Biochemist: The target is a LexA family protein from the Pseudomonas syringae group, possibly a single domain: GFFYRYEISDYDSKGPAFWLEVKGDSMTAPTGVSVPEGMMILVDTEADVQPGKLVIAKLPASNEATFKKLVEDGGVRYLKPLNPAYRMIECGADCRIIGVAVRMTGRL

The starting design is a 75-residue minibinder: QDEIEELIELLREFLKENGLPGAEIFYEEIEGEIYIIIRIDLSDVTILENFIELMREYPELFKGVKQVVIRNVKN

Structure prediction before any mutation:
Amino acid sequence: GFFYRYEISDYDSKGPAFWLEVKGDSMTAPTGVSVPEGMMILVDTEADVQPGKLVIAKLPASNEATFKKLVEDGGVRYLKPLNPAYRMIECGADCRIIGVAVRMTGRL
Amino acid sequence: QDEIEELIELLREFLKENGLPGAEIFYEEIEGEIYIIIRIDLSDVTILENFIELMREYPELFKGVKQVVIRNVKN
């Protein structure tokens, strides 16, 4: 049995919250904030959703959750990967924000 | 304690009803706090959404649980 000591946090969630493991490298960045595959993120399902936050979203064409940065330009919301090799995805009316990533941790 | 064991069994039934073969759930006590660890395949986000709704509908079931930890595993 291993324990997620680095997932233990003093964060007081606004609603149901849980840690998720990051899959894939779309949030792996060459500079600045980078959340590589295998990192754990704490998701608060009732935290305020604002441009600039890292979010878990459901895309209309897929049953998979996606982890991206929420940005806004010209009144339109987008899901921006932190990895420049990936493209932004429009977050239109059918795009649903499941929660906001408020903490992260990982093992070395 | 009997309450956490009962919750684990309920969550096992929830996972079974949602067709998650190989799903694993257990709890650990760390410094007097209870953590629920769930290992599921999140390739279908519907399961995650259903679990979030379970937590919202039955908050009393999770009283005494410090955090829920969900790990994405391929089954």

How does it sit?

Structural biologist: Every structure and binding verdict here is computed rather than measured. The binder's third strand pairs with the target strand carrying Trp19. Its second helix lies across the target's Pro16 and Phe18, with the binder's Val45 tucked against a patch around the target's Asn63. Its first two strands meet the target's N-terminal loop.

Biochemist: Is V45A something I'd regret ordering?

Structural biologist: No, predicted binding improves, so it becomes the incumbent. Alanine keeps valine's backbone hydrogen bond to the target's Asn63 and still rests against Lys58, Glu64 and Ala65. The binder's Asp44 and Thr46 gain hydrogen bonds to that asparagine, suggesting that a smaller side chain lets the start of the helix settle closer.

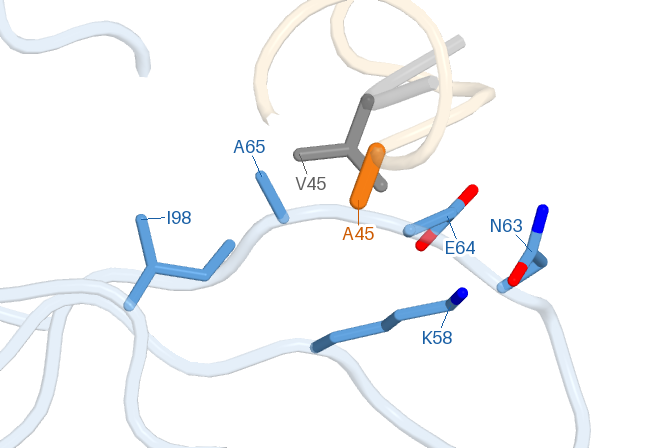
V45A beside the target's Lys58, Asn63, Glu64 and Ala65, with the old side chain gray, the new one orange and target residues blue. Dashes in these pictures mark polar contacts in a single prediction; only those that persist from model to model count as bonds in the text.

Biochemist: Which way, if any, does I70R move binding?

Structural biologist: Downward, in the prediction. Ile70, on the binder's third strand, lies against the target's Phe18 and Leu20. Arginine forms a salt bridge with the target's Glu21 instead, giving up that packing and its own backbone hydrogen bonds, and the pose shifts. A charge seems a poor trade for hydrophobic contact here.

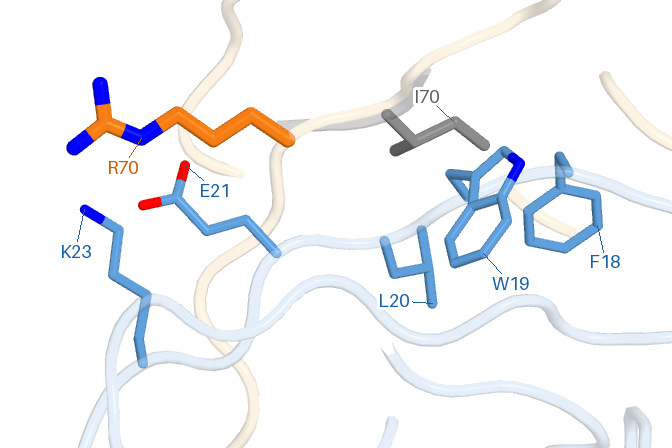
I70R with the target's Phe18, Trp19, Leu20 and Glu21.

Biochemist: Is M55F bad news?

Structural biologist: Yes, modelled binding weakens. On the second helix, phenylalanine keeps methionine's contact with the target's Pro16 and adds Phe18. But the binder's Ile70 loses its backbone hydrogen bond to the target's Glu21, and the binder's Arg71 loses its salt bridge there. The rigid ring may disturb the strand pairing.

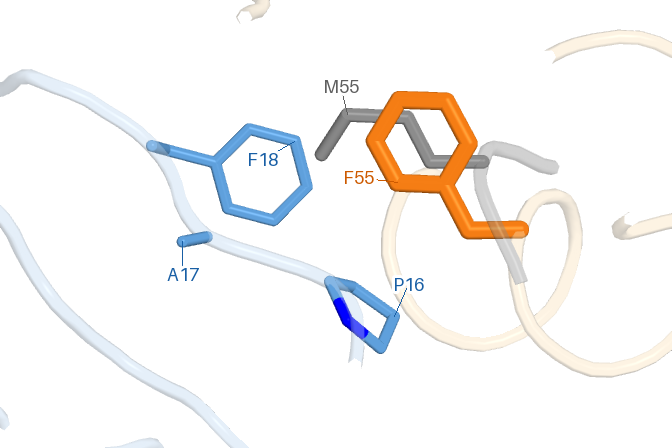
M55F near the target's Pro16, Ala17 and Phe18.

Biochemist: Should I prioritize A45E?

Structural biologist: No, expected binding falls sharply. Alanine fits against the target's Lys58, Glu64 and Ala65, whereas glutamate yields no reliable pose. I infer that it is too large for the spot, even with a lysine nearby.

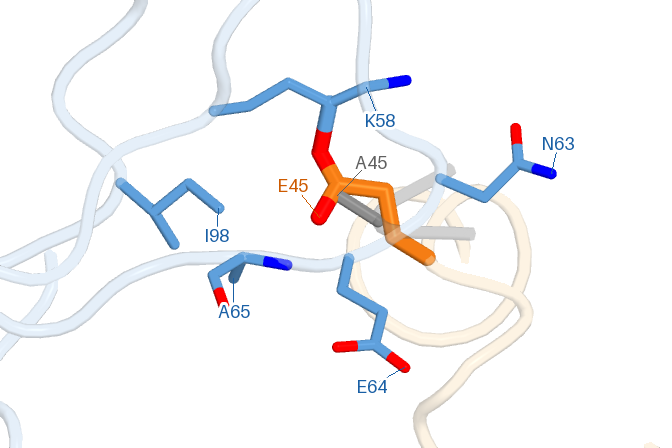
A45E among the target's Lys58, Asn63, Glu64 and Ala65.

Biochemist: How does D44E compare with the incumbent?

Structural biologist: It is predicted to bind far worse. Asp44, in the binder's loop before the second helix, hydrogen-bonds to the target's Asn63, which glutamate only grazes. The charge is unchanged, so the extra length is the likely problem.

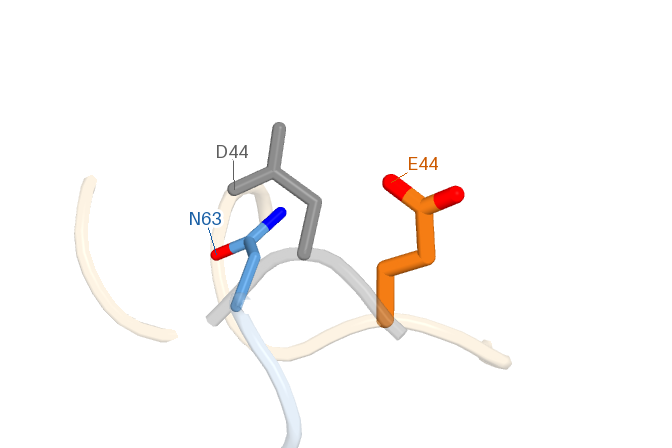
D44E beside the target's Asn63.

Biochemist: Would I regret ordering K74Y?

Structural biologist: Not really; computed binding is about the same. Lys74, in the binder's tail, has no consistent contact, and tyrosine merely brushes the target's Lys23. The incumbent stays.

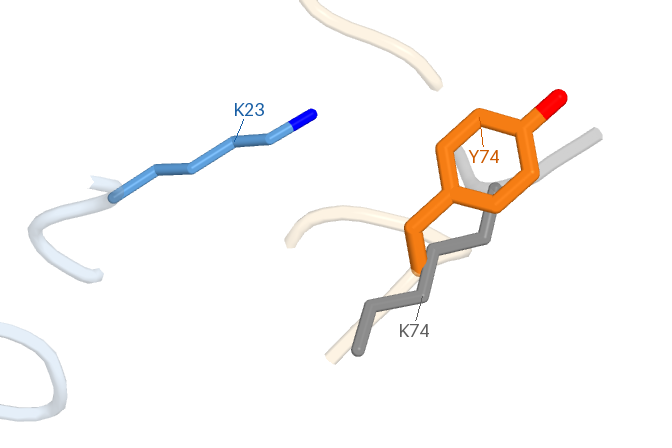
K74Y near the target's Lys23.

Biochemist: In what direction does S43V take binding?

Structural biologist: Upward, by prediction, so we carry it forward with V45A. Ser43, in the binder's loop, only skims the target's Ser62, Asn63 and Glu64, while valine makes a backbone hydrogen bond with Ala65. Its branched side chain may favor an extended backbone suited to that pairing. The binder's Asn72 also gains a hydrogen bond to the target's Glu21, though its Glu49 loses a salt bridge to the target's Lys58.

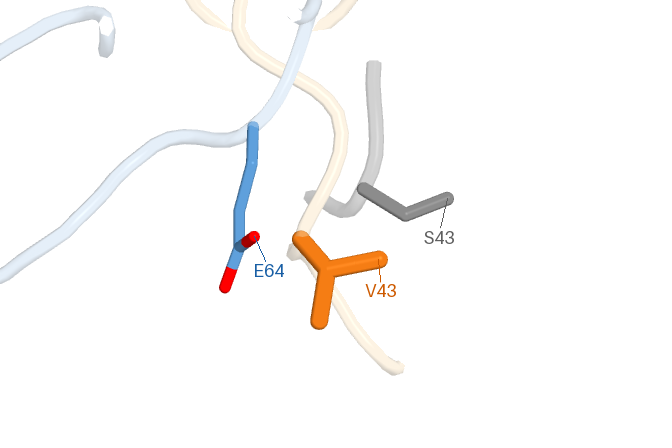
S43V beside the target's Glu64.

Biochemist: Is K74R bad news for the binder?

Structural biologist: Yes, predicted binding drops. Neither lysine nor arginine holds a lasting contact with the target, so the contacts don't explain it.

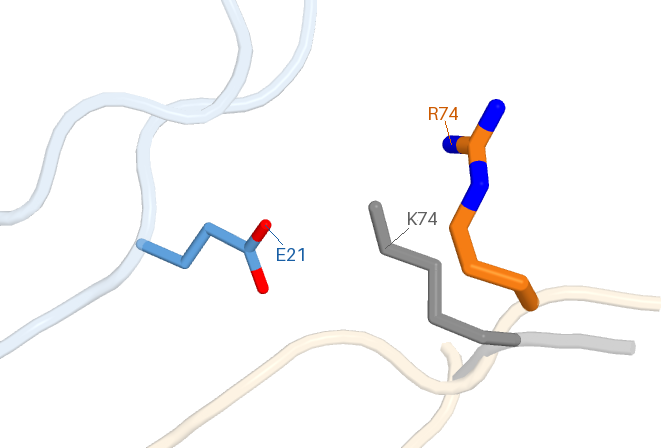
K74R with the target's Glu21.

Biochemist: Does A45K deserve priority?

Structural biologist: No, modelled binding falls steeply. Alanine's fit against the target's Lys58 and Ala65 gives way to no dependable pose. With both charges faring badly, size looks like the shared cause.

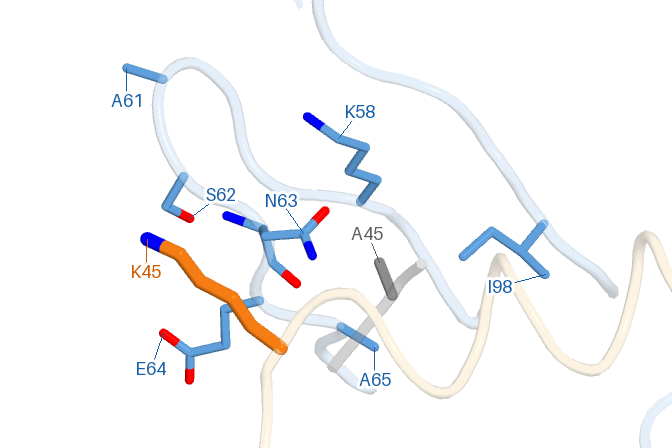
A45K laid onto the earlier design's pose, near the target's Lys58, Asn63 and Ala65.

Biochemist: After L48S, how does the mutant compare?

Structural biologist: It is expected to bind much worse. Leu48, on the binder's second helix, nestles against the target's Phe18 and Ile98. With serine the pose becomes uncertain, probably because a small polar group cannot cover that hydrophobic surface.

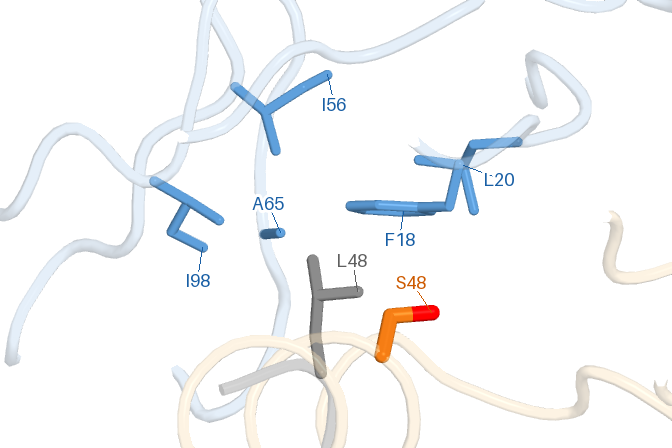
L48S facing the target's Phe18, Leu20 and Ile98.

Biochemist: Is L48P an order I'd regret?

Structural biologist: Probably; predicted binding is far weaker, again without a trustworthy pose. Proline lacks leucine's reach toward the target's Phe18 and Ile98, and having no backbone NH, it may also distort the helix.

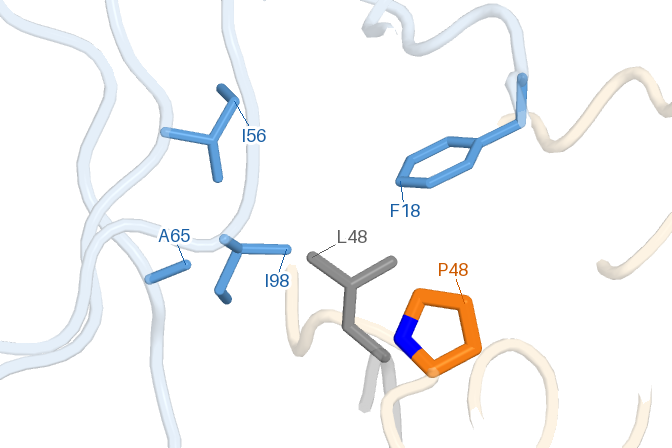
L48P facing the target's Phe18, Ile56 and Ile98.

Biochemist: Where does V69A send binding?

Structural biologist: Up, in the model, and it joins S43V/V45A in the incumbent. Val69, on the binder's third strand, presses against the target's Tyr6 and Trp19; alanine only lightly touches Trp19 and Met40. Less packing doesn't explain a gain, though trimming the side chain may relieve crowding.

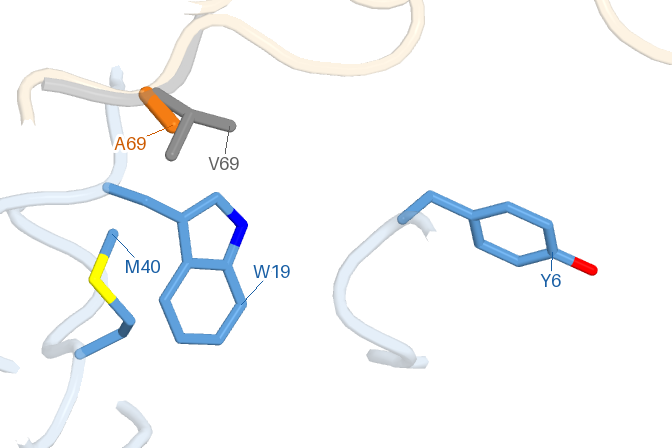
V69A with the target's Tyr6, Trp19 and Met40.

Biochemist: Is D44S bad news?

Structural biologist: Neither good nor bad: predicted binding holds, and the incumbent stays. Serine loses aspartate's hydrogen bond to the target's Asn63, while the binder's Thr46 gains a backbone hydrogen bond to that residue. Since glutamate also loses the bond but fares much worse, shortness may matter more than the bond itself.

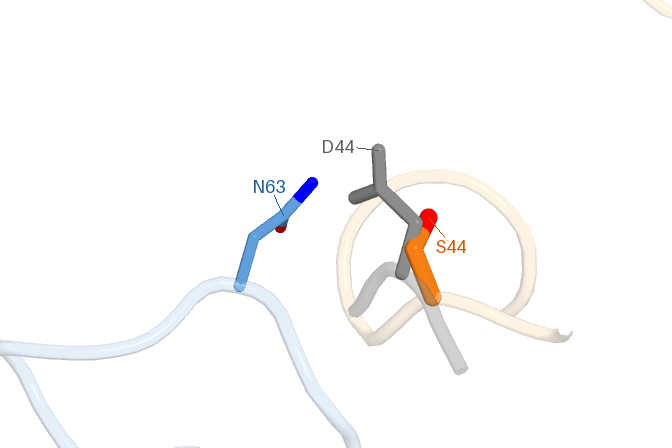
D44S beside the target's Asn63.

Biochemist: Should E53A go high on my list?

Structural biologist: No particular reason; expected binding barely changes. Neither side chain at this helix position engages the target. The salt bridge from the binder's Arg71 to the target's Glu21 disappears, apparently at little cost.

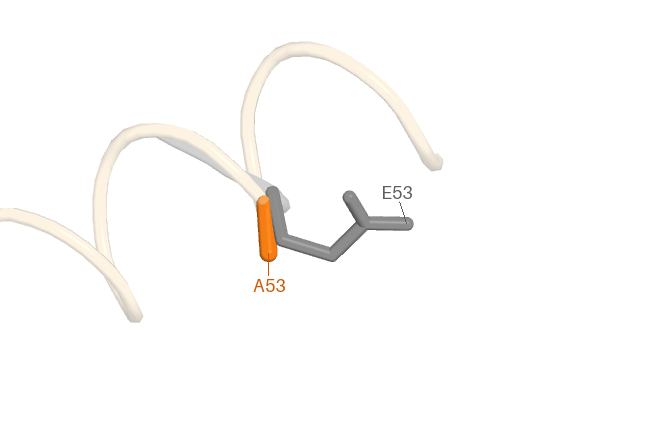
E53A, with no target residue close enough to draw.

Biochemist: How does I30F measure up against the incumbent?

Structural biologist: It binds comparably in the prediction and isn't kept. Ile30, on the binder's first strand, grazes the target's Tyr6, while phenylalanine leans on Phe2. That target loop may be too mobile to reward an extra aromatic contact.

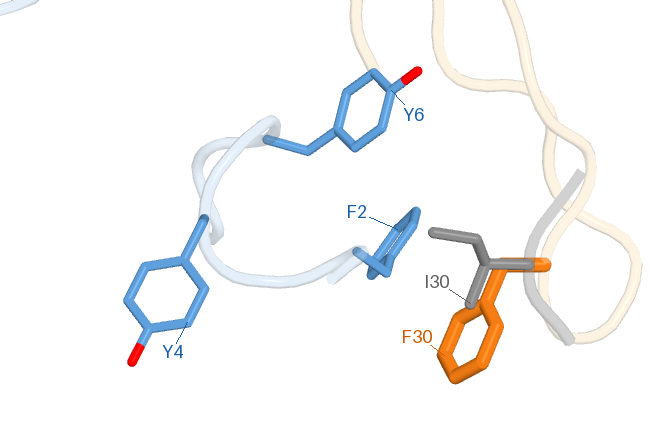
I30F near the target's Phe2, Tyr4 and Tyr6.

Biochemist: Would I regret I70F?

Structural biologist: Not really; modelled binding is similar, so isoleucine stays. Phenylalanine preserves both the packing on the target's Phe18 and Leu20 and the backbone hydrogen bonds with Trp19 and Glu21. Set beside arginine, this suggests that hydrophobicity matters more than exact shape.

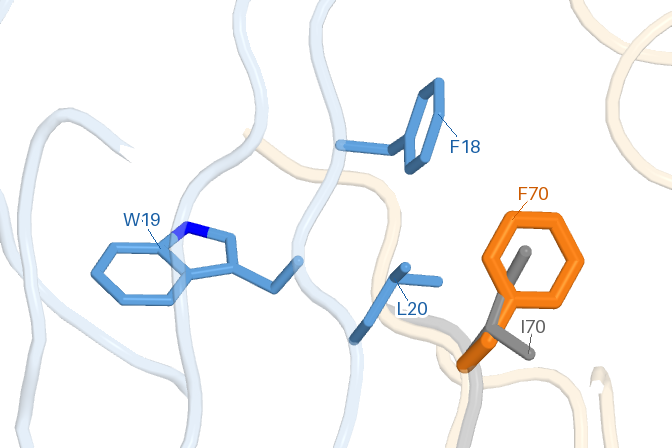
I70F against the target's Phe18, Trp19 and Leu20.

Biochemist: Which way does K74R move binding now that V69A is present?

Structural biologist: Neither way, by prediction, and it isn't adopted. Lysine has no regular partner, and arginine comes near the target's like-charged Arg5. The contacts don't explain why it does worse in one background and ties in this one.

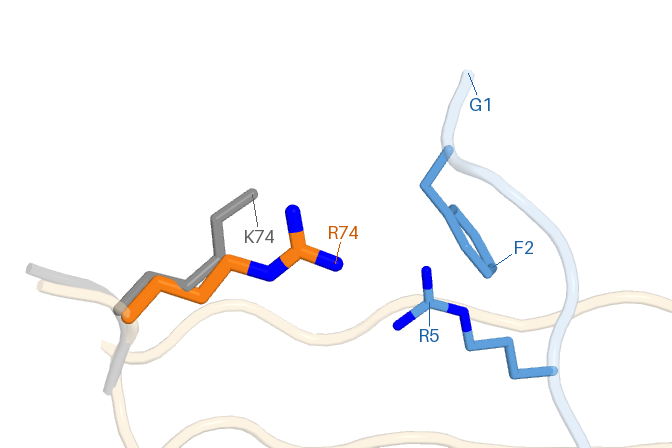
K74R near the target's Gly1, Phe2 and Arg5.

Biochemist: Is A45L bad news?

Structural biologist: Yes, computed binding falls a long way. Leucine keeps alanine's backbone hydrogen bond to the target's Asn63 and reaches Ile98, but the binder's Asp44 and Thr46 lose their hydrogen bonds to that asparagine. Even uncharged bulk appears to prop the helix away.

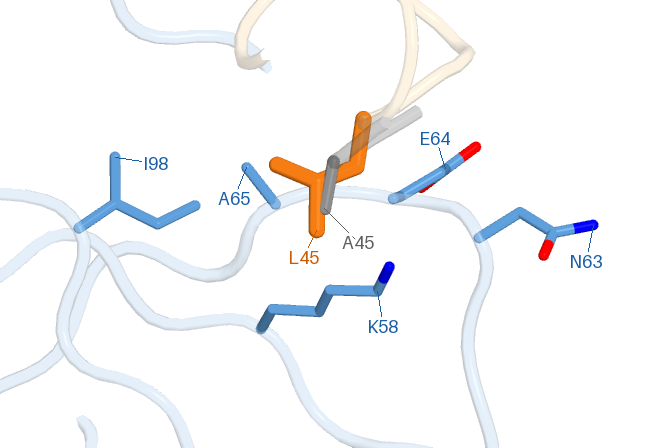
A45L among the target's Lys58, Asn63, Ala65 and Ile98.

Biochemist: Should I prioritize K74V?

Structural biologist: No, predicted binding declines sharply. Valine just skims the target's Lys23, where lysine has no stable contact. The binder's Ile70 loses packing on the target's Phe18, and its Asn72 loses packing on the target's Glu21. The tail may be tugging the third strand, but the local contacts don't account for so large a drop.

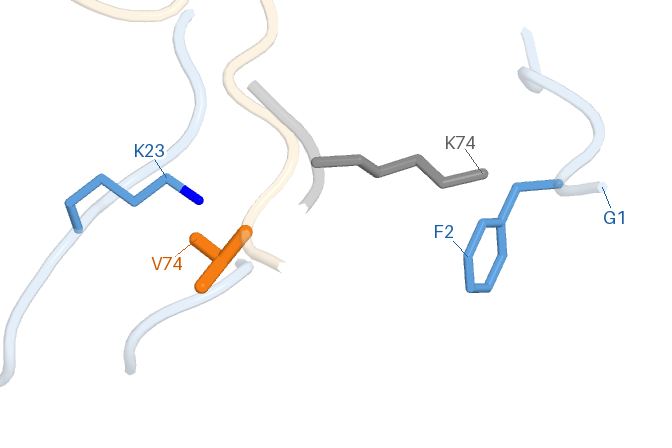
K74V near the target's Gly1, Phe2 and Lys23.

Biochemist: Which design comes out best overall?

Structural biologist: S43V/V45A/V69A, which has a confidently modelled interface and is predicted to bind far better than the start: QDEIEELIELLREFLKENGLPGAEIFYEEIEGEIYIIIRIDLVDATILENFIELMREYPELFKGVKQVAIRNVKN

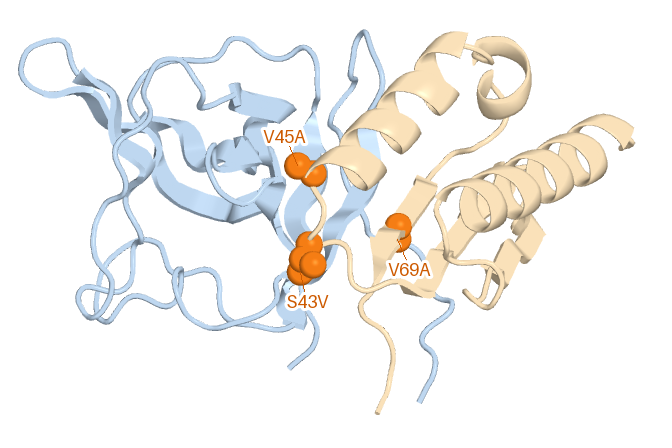
The final complex, with the target pale blue, the binder pale orange and the side chains changed from the start as orange spheres.

Biochemist: So what does this target want from a binder?

Structural biologist: The predictions favor a paired strand beside a close-fitting helix. On the binder's strand, Val68 and Ile70 make backbone hydrogen bonds to the target's Trp19, with Ile70 also pairing to Glu21. Binder position 70 suits a hydrophobic side chain, isoleucine or phenylalanine, and 69 does better with alanine than valine.

On the helix, the predictions favor leucine at 48, against the target's Phe18 and Ile98, and methionine over phenylalanine at 55. The binder's Glu49 and Arg56 form salt bridges with the target's Arg96 and Glu46 respectively, though neither is varied here. Facing the target's stretch from Asn63 to Ala65, the favored binder residues are valine at 43, a short polar residue at 44 and alanine at 45.

The predictions argue against bulk at binder position 45, glutamate at 44, serine or proline at 48, and arginine at 70. The substitutions at 30 and 53 change little, while those at 74 bring no gain and can cost a great deal.